Client: The target is an HxlR family transcriptional regulator from Bacteroidota: MPVVIACRQNMIAIQDTLDVISGKWRIPIIVCLTMRPELSFTELKEELVYISAKVLSAELRFMEENNLVSREVKKTTTLTVKYSLTAYGRTLERLLFSLMDWGLTHRVQITGKQALEVSNEDYINALRANLPPVVPGIV

The starting nanobody is: QVQLQESGGGLVQAGGSLRLSCAASGNTSSTDAYGWYRQAPGKEREFVAGINIFGTGYADSVKGRFTISRDNAKNTVYLQMNSLKPEDTAVYYCAAGESLSDLEYWGQGTQVTVSS

Backbone model:
């Protein structure tokens, strides 16, 4: 039987996803925007310690141009620009959850115990109901 | 259909503590996010705290004093309020939905009054 090695178009789709979510700040910005209904530029910069205003502005522009983030002028006490996830941007939440779930499983594999068990206790317990302790060498 | 019922409100002196509860019932399979909002008389409703699959978020005015948590076995979300100030006086509402940007279900609210 010959061994077939093929280049798959599915790698292009995975690369497209990585182009959207890769980088030091892309995922942290998206997560911040999942955790509060909306955030000003200043609030985002404060949450993302050490990000420069130039970098944050470029990241938000990229996300707006890709329909991931909505920018809205609010007339409250003062004129304030607020950022939030679009409906399309919210579809990334399930992807990021899958990444987090895999990372938690990997941490258990490396440490042999629950390394991160705190924040969403009932959620973690539900995951544990379906995740046996990882046994090294299963391939 | 999700129904939310808040409890635990009341009158407390400044510096005191209260714990609010939000019991969720019905089909909660699509409610991944919960939020607490508050509305003082004559003011707009404002975000206080939220919880989703990634963690928690707080309004700047309550950071360090308030803690949101959830018990999925009981389908209940809590807001622990410490170091209460008269400015915290409001009706507190629990809300739930798929994300903190899409909170479809709301409770009836519970009154919190902080006296000086």
């Amino acid at each position: 039987m010959p061994v077939v090695i093929a280049c798959r178009q599915n790698m292009i789709a995975i690369q497209d996803t990585l182009d959207v979510i890769s980088g030091k700040w892309r995922i942290p910005i998206i997560v911040c925007l999942t955790m509060r209904p909306e955030l000003s530029f200043t609030e985002l910069k404060e949450e993302l310690v050490y990000i420069s205003a130039k970098v944050l502005s470029a990241e938000l522009r990229f996300m707006e141009e890709n329909n991931l983030v909505s920018r809205e002028v609010k007339k409250t006490t003062t004129l304030t620009v607020k950022y939030s996830l679009t409906a399309y941007g919210r579809t990334l939440e399930r992807l990021l959850f899958s990444l987090m779930d895999w990372g938690l499983t990997h941490r258990v594999q490396i440490t042999g115990k629950q390394a991160l068990e705190v924040s969403n206790e009932d959620y973690i317990n539900a995951l544990r109901a379906n995740l046996p302790p990882v046994v090294p060498g299963i391939v | 259909q999700v129904q939310l019922q808040e409890s635990g409100g009341g009158l407390v002196q400044a510096g005191g503590s209260l714990r609010l509860s939000c019991a969720a019932s019905g089909n909660t399979s699509s409610t991944d996010a919960y939020g607490w909002y508050r509305q003082a008389p004559g003011k707009e409703r404002e975000f206080v705290a939220g919880i989703n699959i990634f963690g928690t978020g707080y309004a700047d005015s309550v950071k360090g004093r308030f803690t949101i948590s959830r018990d999925n076995a009981k389908n209940t979300v809590y807001l622990q309020m410490n170091s209460l100030k008269p400015e915290d006086t409001a009706v507190y509402y629990c809300a739930a939905g798929e994300s903190l940007s899409d909170l479809e279900y709301w409770g009836q609210g519970t009154q919190v009054t902080v006296s000086s």

Consultant: All structures and binding outcomes here are computed predictions, with no experiments behind them.

Client: Is Leu100→Ile with Ser101→Lys in the binder a neutral change for binding?

Consultant: No, it's predicted to be beneficial, and both replacements carry forward. In CDR3, Leu100 touches only target Met35, whereas Ile100 spans Thr34 through Pro37. Lys101 keeps serine's contact with target Arg90 and adds Pro37, while binder Tyr58 gains a backbone hydrogen bond to target Arg36. Broader packing probably explains the gain.

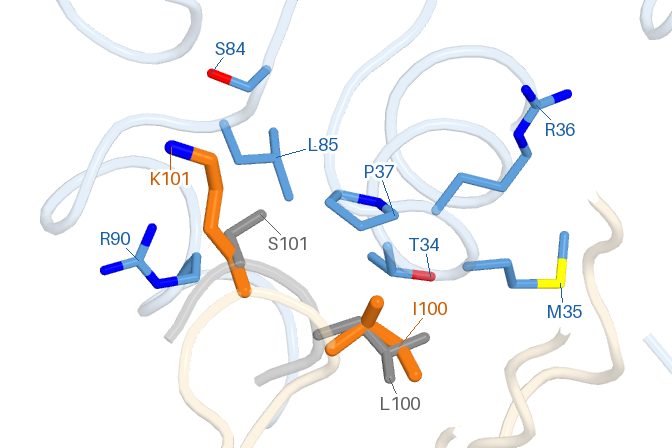
Leu100→Ile and Ser101→Lys by target Thr34 to Pro37 and Arg90, with old side chains gray, new ones orange and target residues blue. Throughout, dashed lines are the polar contacts of just the one model drawn; a bond that most other predictions lack is treated as absent in the text.

Client: Is binding preserved, improved or reduced following Asp32→Asn and Glu104→Asp?

Consultant: Improved, in the prediction, so both stay. In CDR1, Asp32 has no stable partner, but uncharged Asn32 makes a backbone hydrogen bond to target Tyr123, which binder Ile53 now touches too. CDR3 position 104 makes no lasting contact either way, so Asn32 is the likelier contributor, though it isn't tested alone.

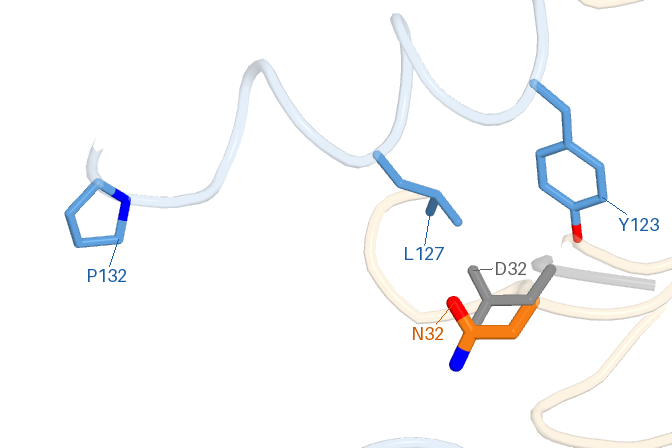
Asp32→Asn with target Tyr123, Leu127 and Pro132.

Client: Does Ile53→Arg with Thr56→Met improve binding?

Consultant: Yes, it's predicted to, and both CDR2 replacements join the best design so far. Arg53 keeps isoleucine's packing against target Phe97 and Met100, and trades Tyr123, Ile124 and Leu127 for a salt bridge to Asp101. Other contacts with target Asp122 and Tyr123 also go, including the recent hydrogen bond. Position 56 only grazes target Met35 either way. Arginine plausibly suits a greasy patch with an acid at its edge.

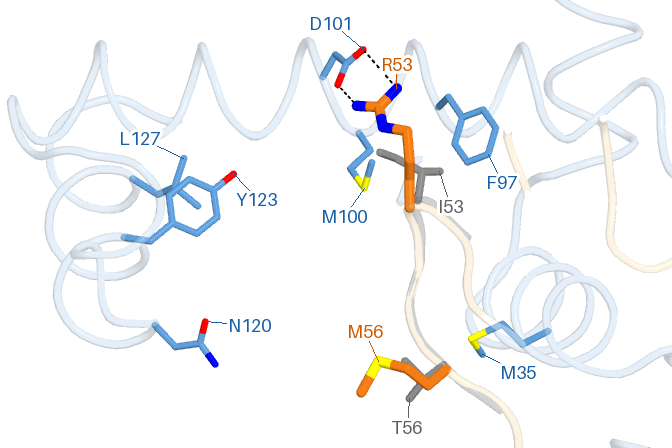
Ile53→Arg and Thr56→Met with target Met35, Phe97, Met100 and Asp101.

Client: Where does the Gly57→Ser, Ile100→Tyr variant land relative to the best design so far?

Consultant: Far below it, with no reliable placement predicted. Gly57 in CDR2 brushes target Met35 and Arg36, and Ile100 rests against Thr34, Arg36 and Pro37. Either larger side chain might crowd that stretch.

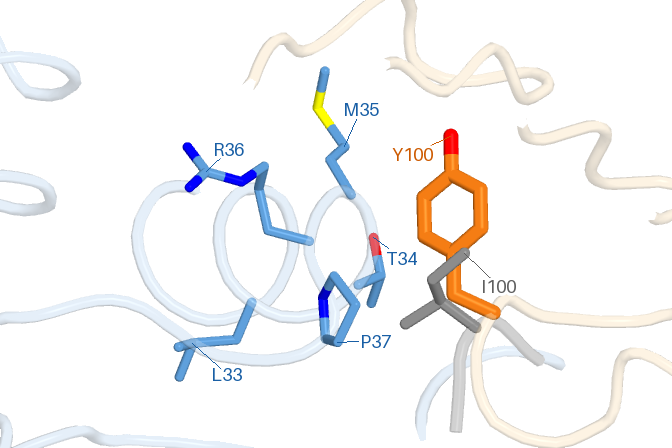
Ile100→Tyr beside target Leu33 to Pro37.

Client: Verdict on Gly55→His and Ile100→Leu?

Consultant: Strongly detrimental to predicted binding, and no convincing complex emerges. The starting design accommodates Leu100, so suspicion falls on histidine replacing the CDR2 glycine that skims target Met35.

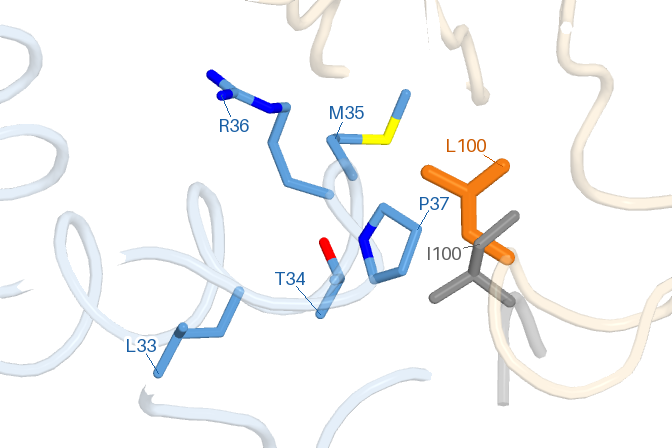
Ile100→Leu beside target Leu33 to Pro37.

Client: What are Gly50→Tyr and Gly57→Leu likely to do to binding?

Consultant: Likely diminish it greatly. Where the CDR2 glycines hardly meet the target, Tyr50 presses on its Met35 and Leu57 on its Arg36. But the binder shifts: its framework Phe47 leaves target Arg36 and Pro37, and its Asn52 loses a hydrogen bond to the target's Thr34 backbone. The added bulk seems to displace better contacts.

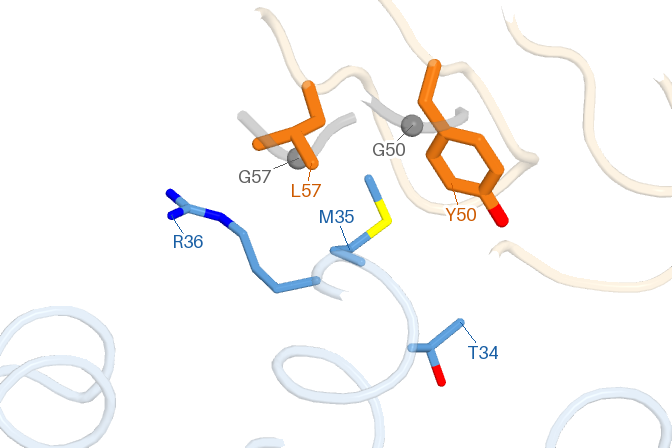
Gly50→Tyr and Gly57→Leu with target Thr34, Met35 and Arg36.

Client: Is Asn32→Gln with Phe54→Trp neutral?

Consultant: No, it's predicted to be detrimental. Both amides at 32 touch target Phe97. In CDR2, Phe54 nestles among target Val31, Thr34, Leu96, Phe97 and Met100, and tryptophan keeps all but Thr34. Binder Ser99 also loses its hydrogen bond to target Arg90. The bigger ring may disturb the fit, though glutamine could share the blame.

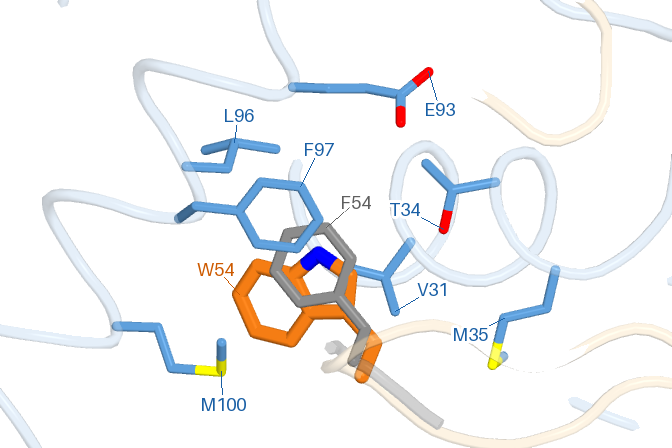
Phe54→Trp among target Val31, Thr34, Leu96, Phe97 and Met100.

Client: Is binding preserved, improved or reduced after Gly55→Phe and Met56→Ile?

Consultant: Sharply reduced, by prediction, with no dependable arrangement to inspect. Both original residues only brush target Met35. As with histidine earlier, position 55 may lack room or need glycine's backbone flexibility.

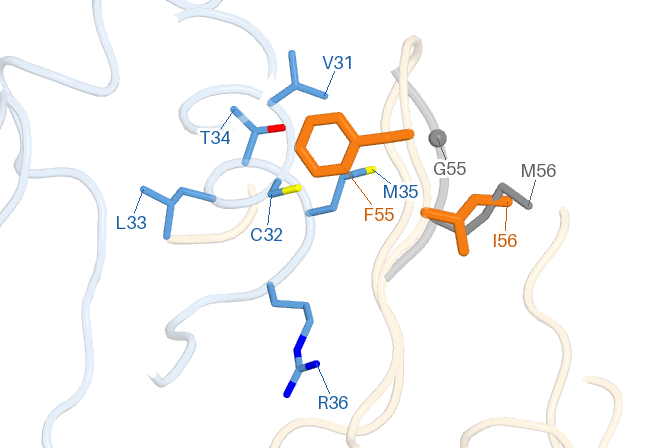
Gly55→Phe and Met56→Ile overlaid on the earlier design's pose, by target Val31 to Arg36.

Client: Do Arg53→Gly and Phe54→Tyr improve binding?

Consultant: No, predicted binding is far worse, and the binder's position becomes uncertain. Glycine cannot supply arginine's packing or its salt bridge to target Asp101, while tyrosine brings a polar hydroxyl to a largely hydrophobic patch. Either could hurt.

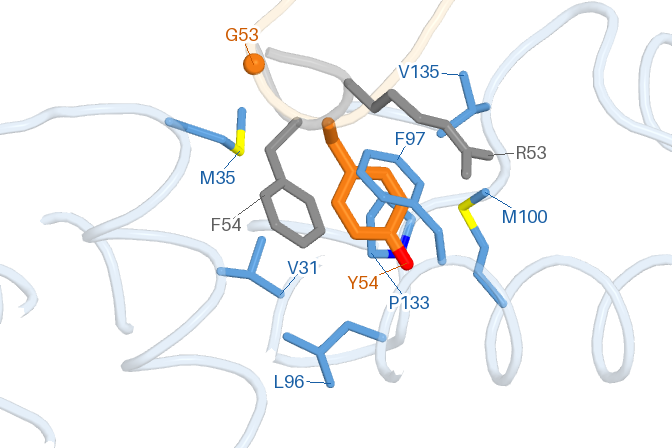
Arg53→Gly and Phe54→Tyr with target Val31, Leu96, Phe97 and Met100.

Client: Where does Gly57→Glu with Lys101→Arg land against the best design so far?

Consultant: Far below it, as modelled. Glu57 packs against target Met35 and Arg36, forming a salt bridge with the latter. Arg101 keeps target Pro37 but exchanges Ser84 and Arg90 for a hydrogen bond to the Met35 backbone. Despite further new contacts, binder Phe47 loses its packing and Asn52 its backbone bond, as in the Leu57 variant. A new salt bridge apparently cannot compensate.

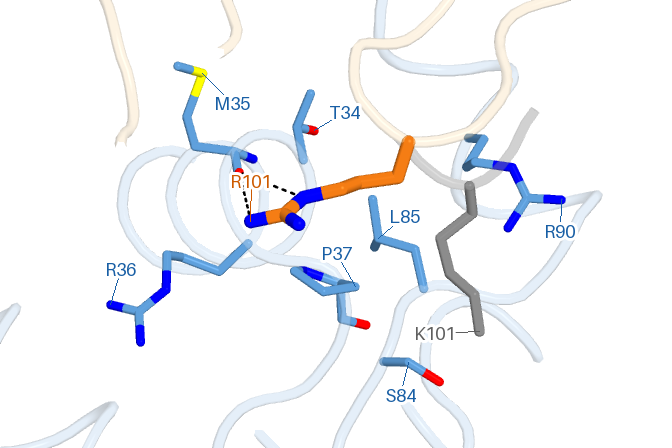
Lys101→Arg with target Met35, Pro37, Ser84 and Arg90.

Client: Verdict on Phe54→Tyr and Gly55→Ser?

Consultant: Heavily detrimental in the prediction, which finds no trustworthy fit. Arg53 remains this time, so a hydroxyl in the hydrophobic patch, the loss of Gly55, or both seem enough to do the damage.

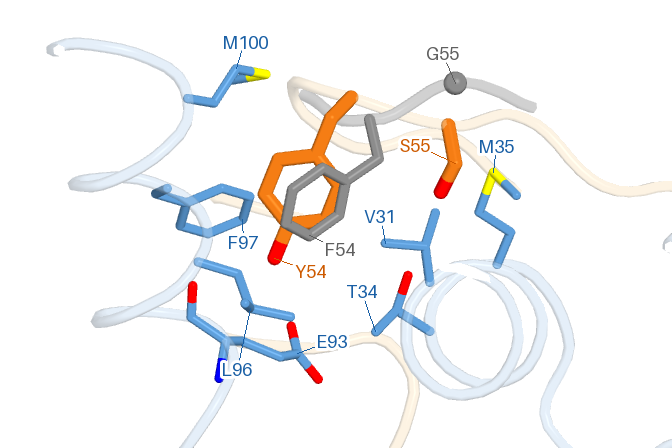
Phe54→Tyr and Gly55→Ser overlaid on the earlier design's pose, with target Val31, Met35 and Phe97.

Client: What are Asn32→Phe and Arg53→Asp likely to do?

Consultant: Likely diminish binding. Phe32 loses asparagine's contact with target Phe97. Asp53 still touches that ring, but gives up target Met100 and the salt bridge to Asp101, which it may now repel. Binder Asp102 also loses its salt bridge to target Arg90.

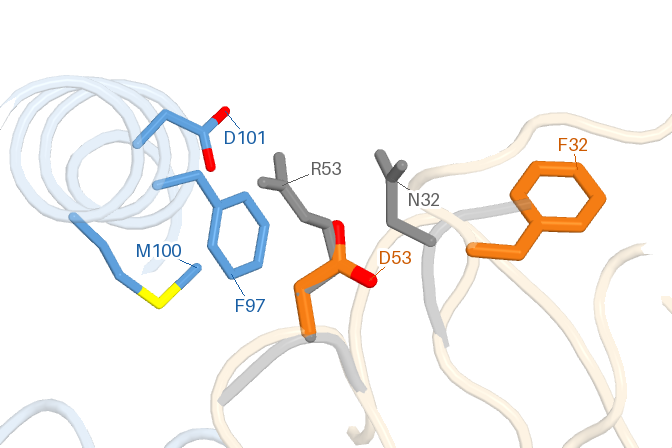
Asn32→Phe and Arg53→Asp with target Phe97, Met100 and Asp101.

Client: Is Phe54→Leu with Lys101→Arg a neutral change?

Consultant: Yes, about neutral for predicted binding, and neither is adopted. Leu54 holds target Val31, Leu96 and Phe97 but not Thr34 or Met100. Arg101 retains lysine's packing without the hydrogen bond to target Ser84, and binder Ile100 adds target Met35. Leucine seems to cover enough of the patch. Arginine's acceptance here also points toward Glu57 as the earlier problem.

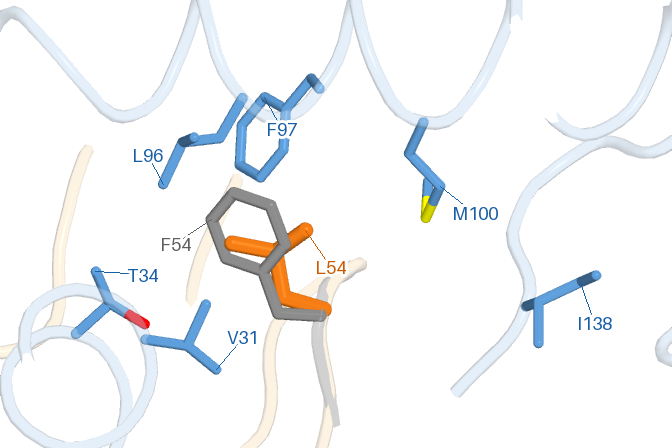
Phe54→Leu, with the old binder overlaid on the new pose, by target Val31, Leu96 and Phe97.

Client: Is binding preserved, improved or reduced following Ser99→Arg and Asp102→Thr?

Consultant: Greatly reduced, by prediction, leaving no credible complex. In CDR3, Ser99 hydrogen-bonds to target Arg90 and Asp102 forms a salt bridge with it. Removing the acid while adding a positive charge probably turns attraction into repulsion.

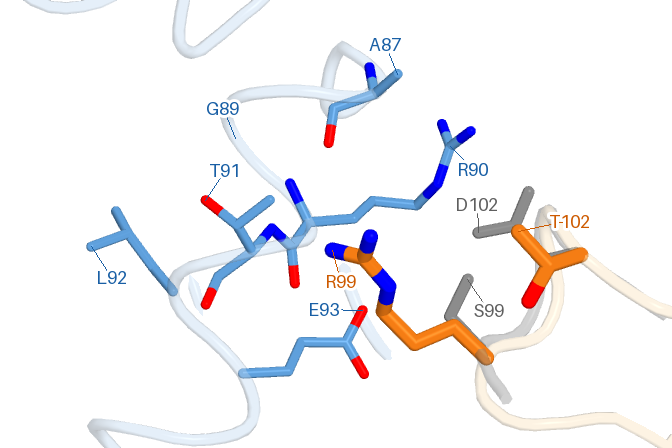
Ser99→Arg and Asp102→Thr overlaid on the earlier design's pose, near target Arg90 and Glu93.

Client: Does Phe54→Val with Ile100→Phe improve binding?

Consultant: No, computed binding is much worse, with no settled placement. Valine may be too short to fill the patch around target Leu96 and Phe97, and phenylalanine too bulky against target Thr34, Arg36 and Pro37. Their effects can't be separated.

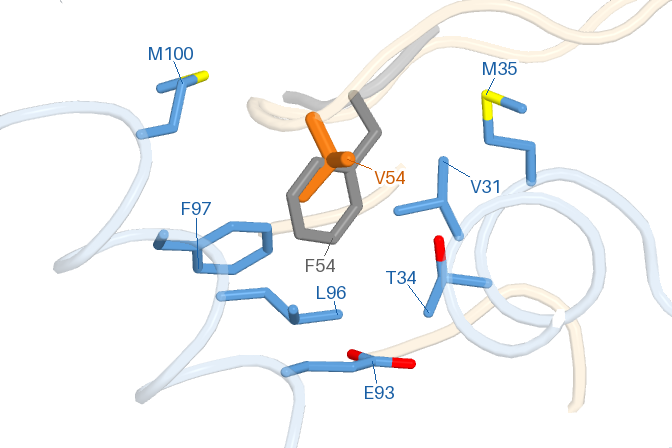
Phe54→Val among target Val31, Thr34, Leu96, Phe97 and Met100.

Client: Where does the Gly57→Ile, Asp102→Glu variant land?

Consultant: Far below the best design so far, and its predicted geometry is unreliable. Glutamate keeps the charge that pairs with target Arg90, although its extra length could matter. Crowding at binder position 57, beside target Met35 and Arg36, is the recurring suspect.

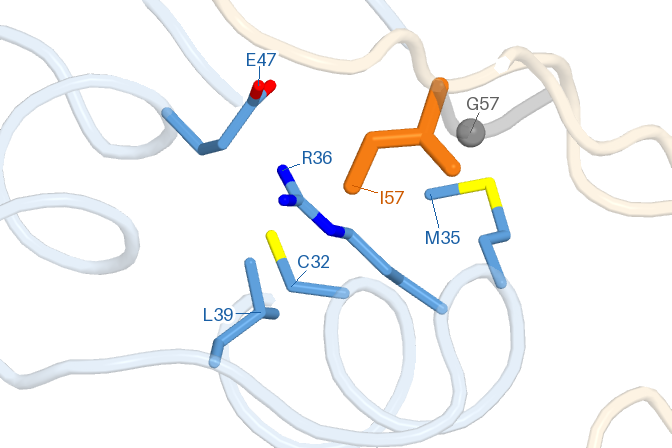
Gly57→Ile with target Met35, Arg36 and Glu47.

Client: Verdict on Phe54→Tyr and Gly57→Ile?

Consultant: Severely detrimental to expected binding, with no clear docking position. Tyrosine again adds polarity near target Val31 and Leu96, and isoleucine adds bulk near Met35 and Arg36. Both appear in other poor variants, but neither is tested alone.

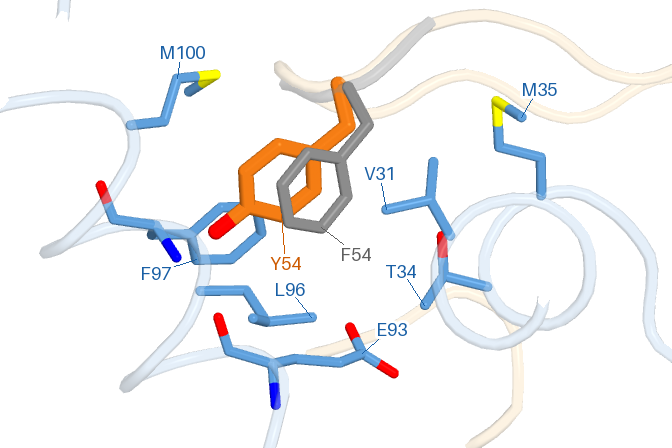
Phe54→Tyr overlaid on the earlier design's pose, with target Val31, Leu96, Phe97 and Met100.

Client: Which design is best overall?

Consultant: The one carrying Asp32→Asn, Ile53→Arg, Thr56→Met, Leu100→Ile, Ser101→Lys and Glu104→Asp. Its interface is predicted with confidence and ranks far above the starting design's.

Its sequence is: QVQLQESGGGLVQAGGSLRLSCAASGNTSSTNAYGWYRQAPGKEREFVAGINRFGMGYADSVKGRFTISRDNAKNTVYLQMNSLKPEDTAVYYCAAGESIKDLDYWGQGTQVTVSS

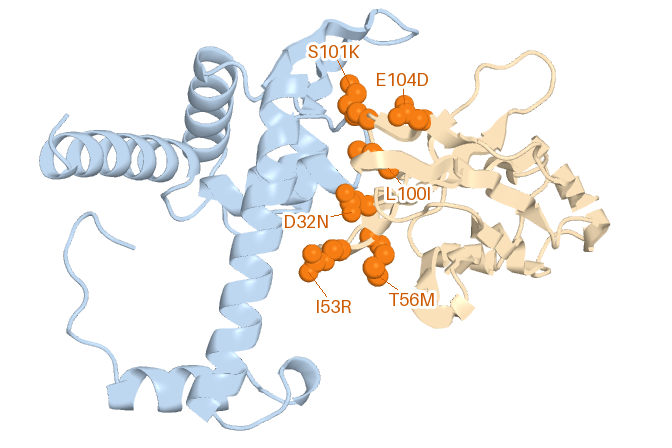
The whole final complex, with the target pale blue, the binder pale orange and side chains that differ from the start as orange spheres.

Client: What does this target want from a binder?

Consultant: The predictions favor a hydrophobic side chain at binder position 54, phenylalanine or perhaps leucine, against target Val31, Leu96 and Phe97. Beside it, they favor Arg53 reaching across target Phe97 and Met100 to Asp101, with binder Asn32 also touching that phenylalanine.

Along target Thr34 to Pro37, they favor packing from binder Phe47 and Ile100 and hydrogen bonds from Asn52 and the Tyr58 backbone. A long side chain at binder position 101 reaches target Pro37 and Ser84, while binder Ser99 and Asp102 offer target Arg90 a hydrogen bond and a negative charge.

They disfavor variants that replace the binder's glycines at 50, 55 or 57, put tyrosine, tryptophan or valine at 54, glycine or aspartate at 53, or an aromatic ring at 100, or make the 99 and 102 pair positive. Because the replacements come in pairs, each of these preferences is an inference.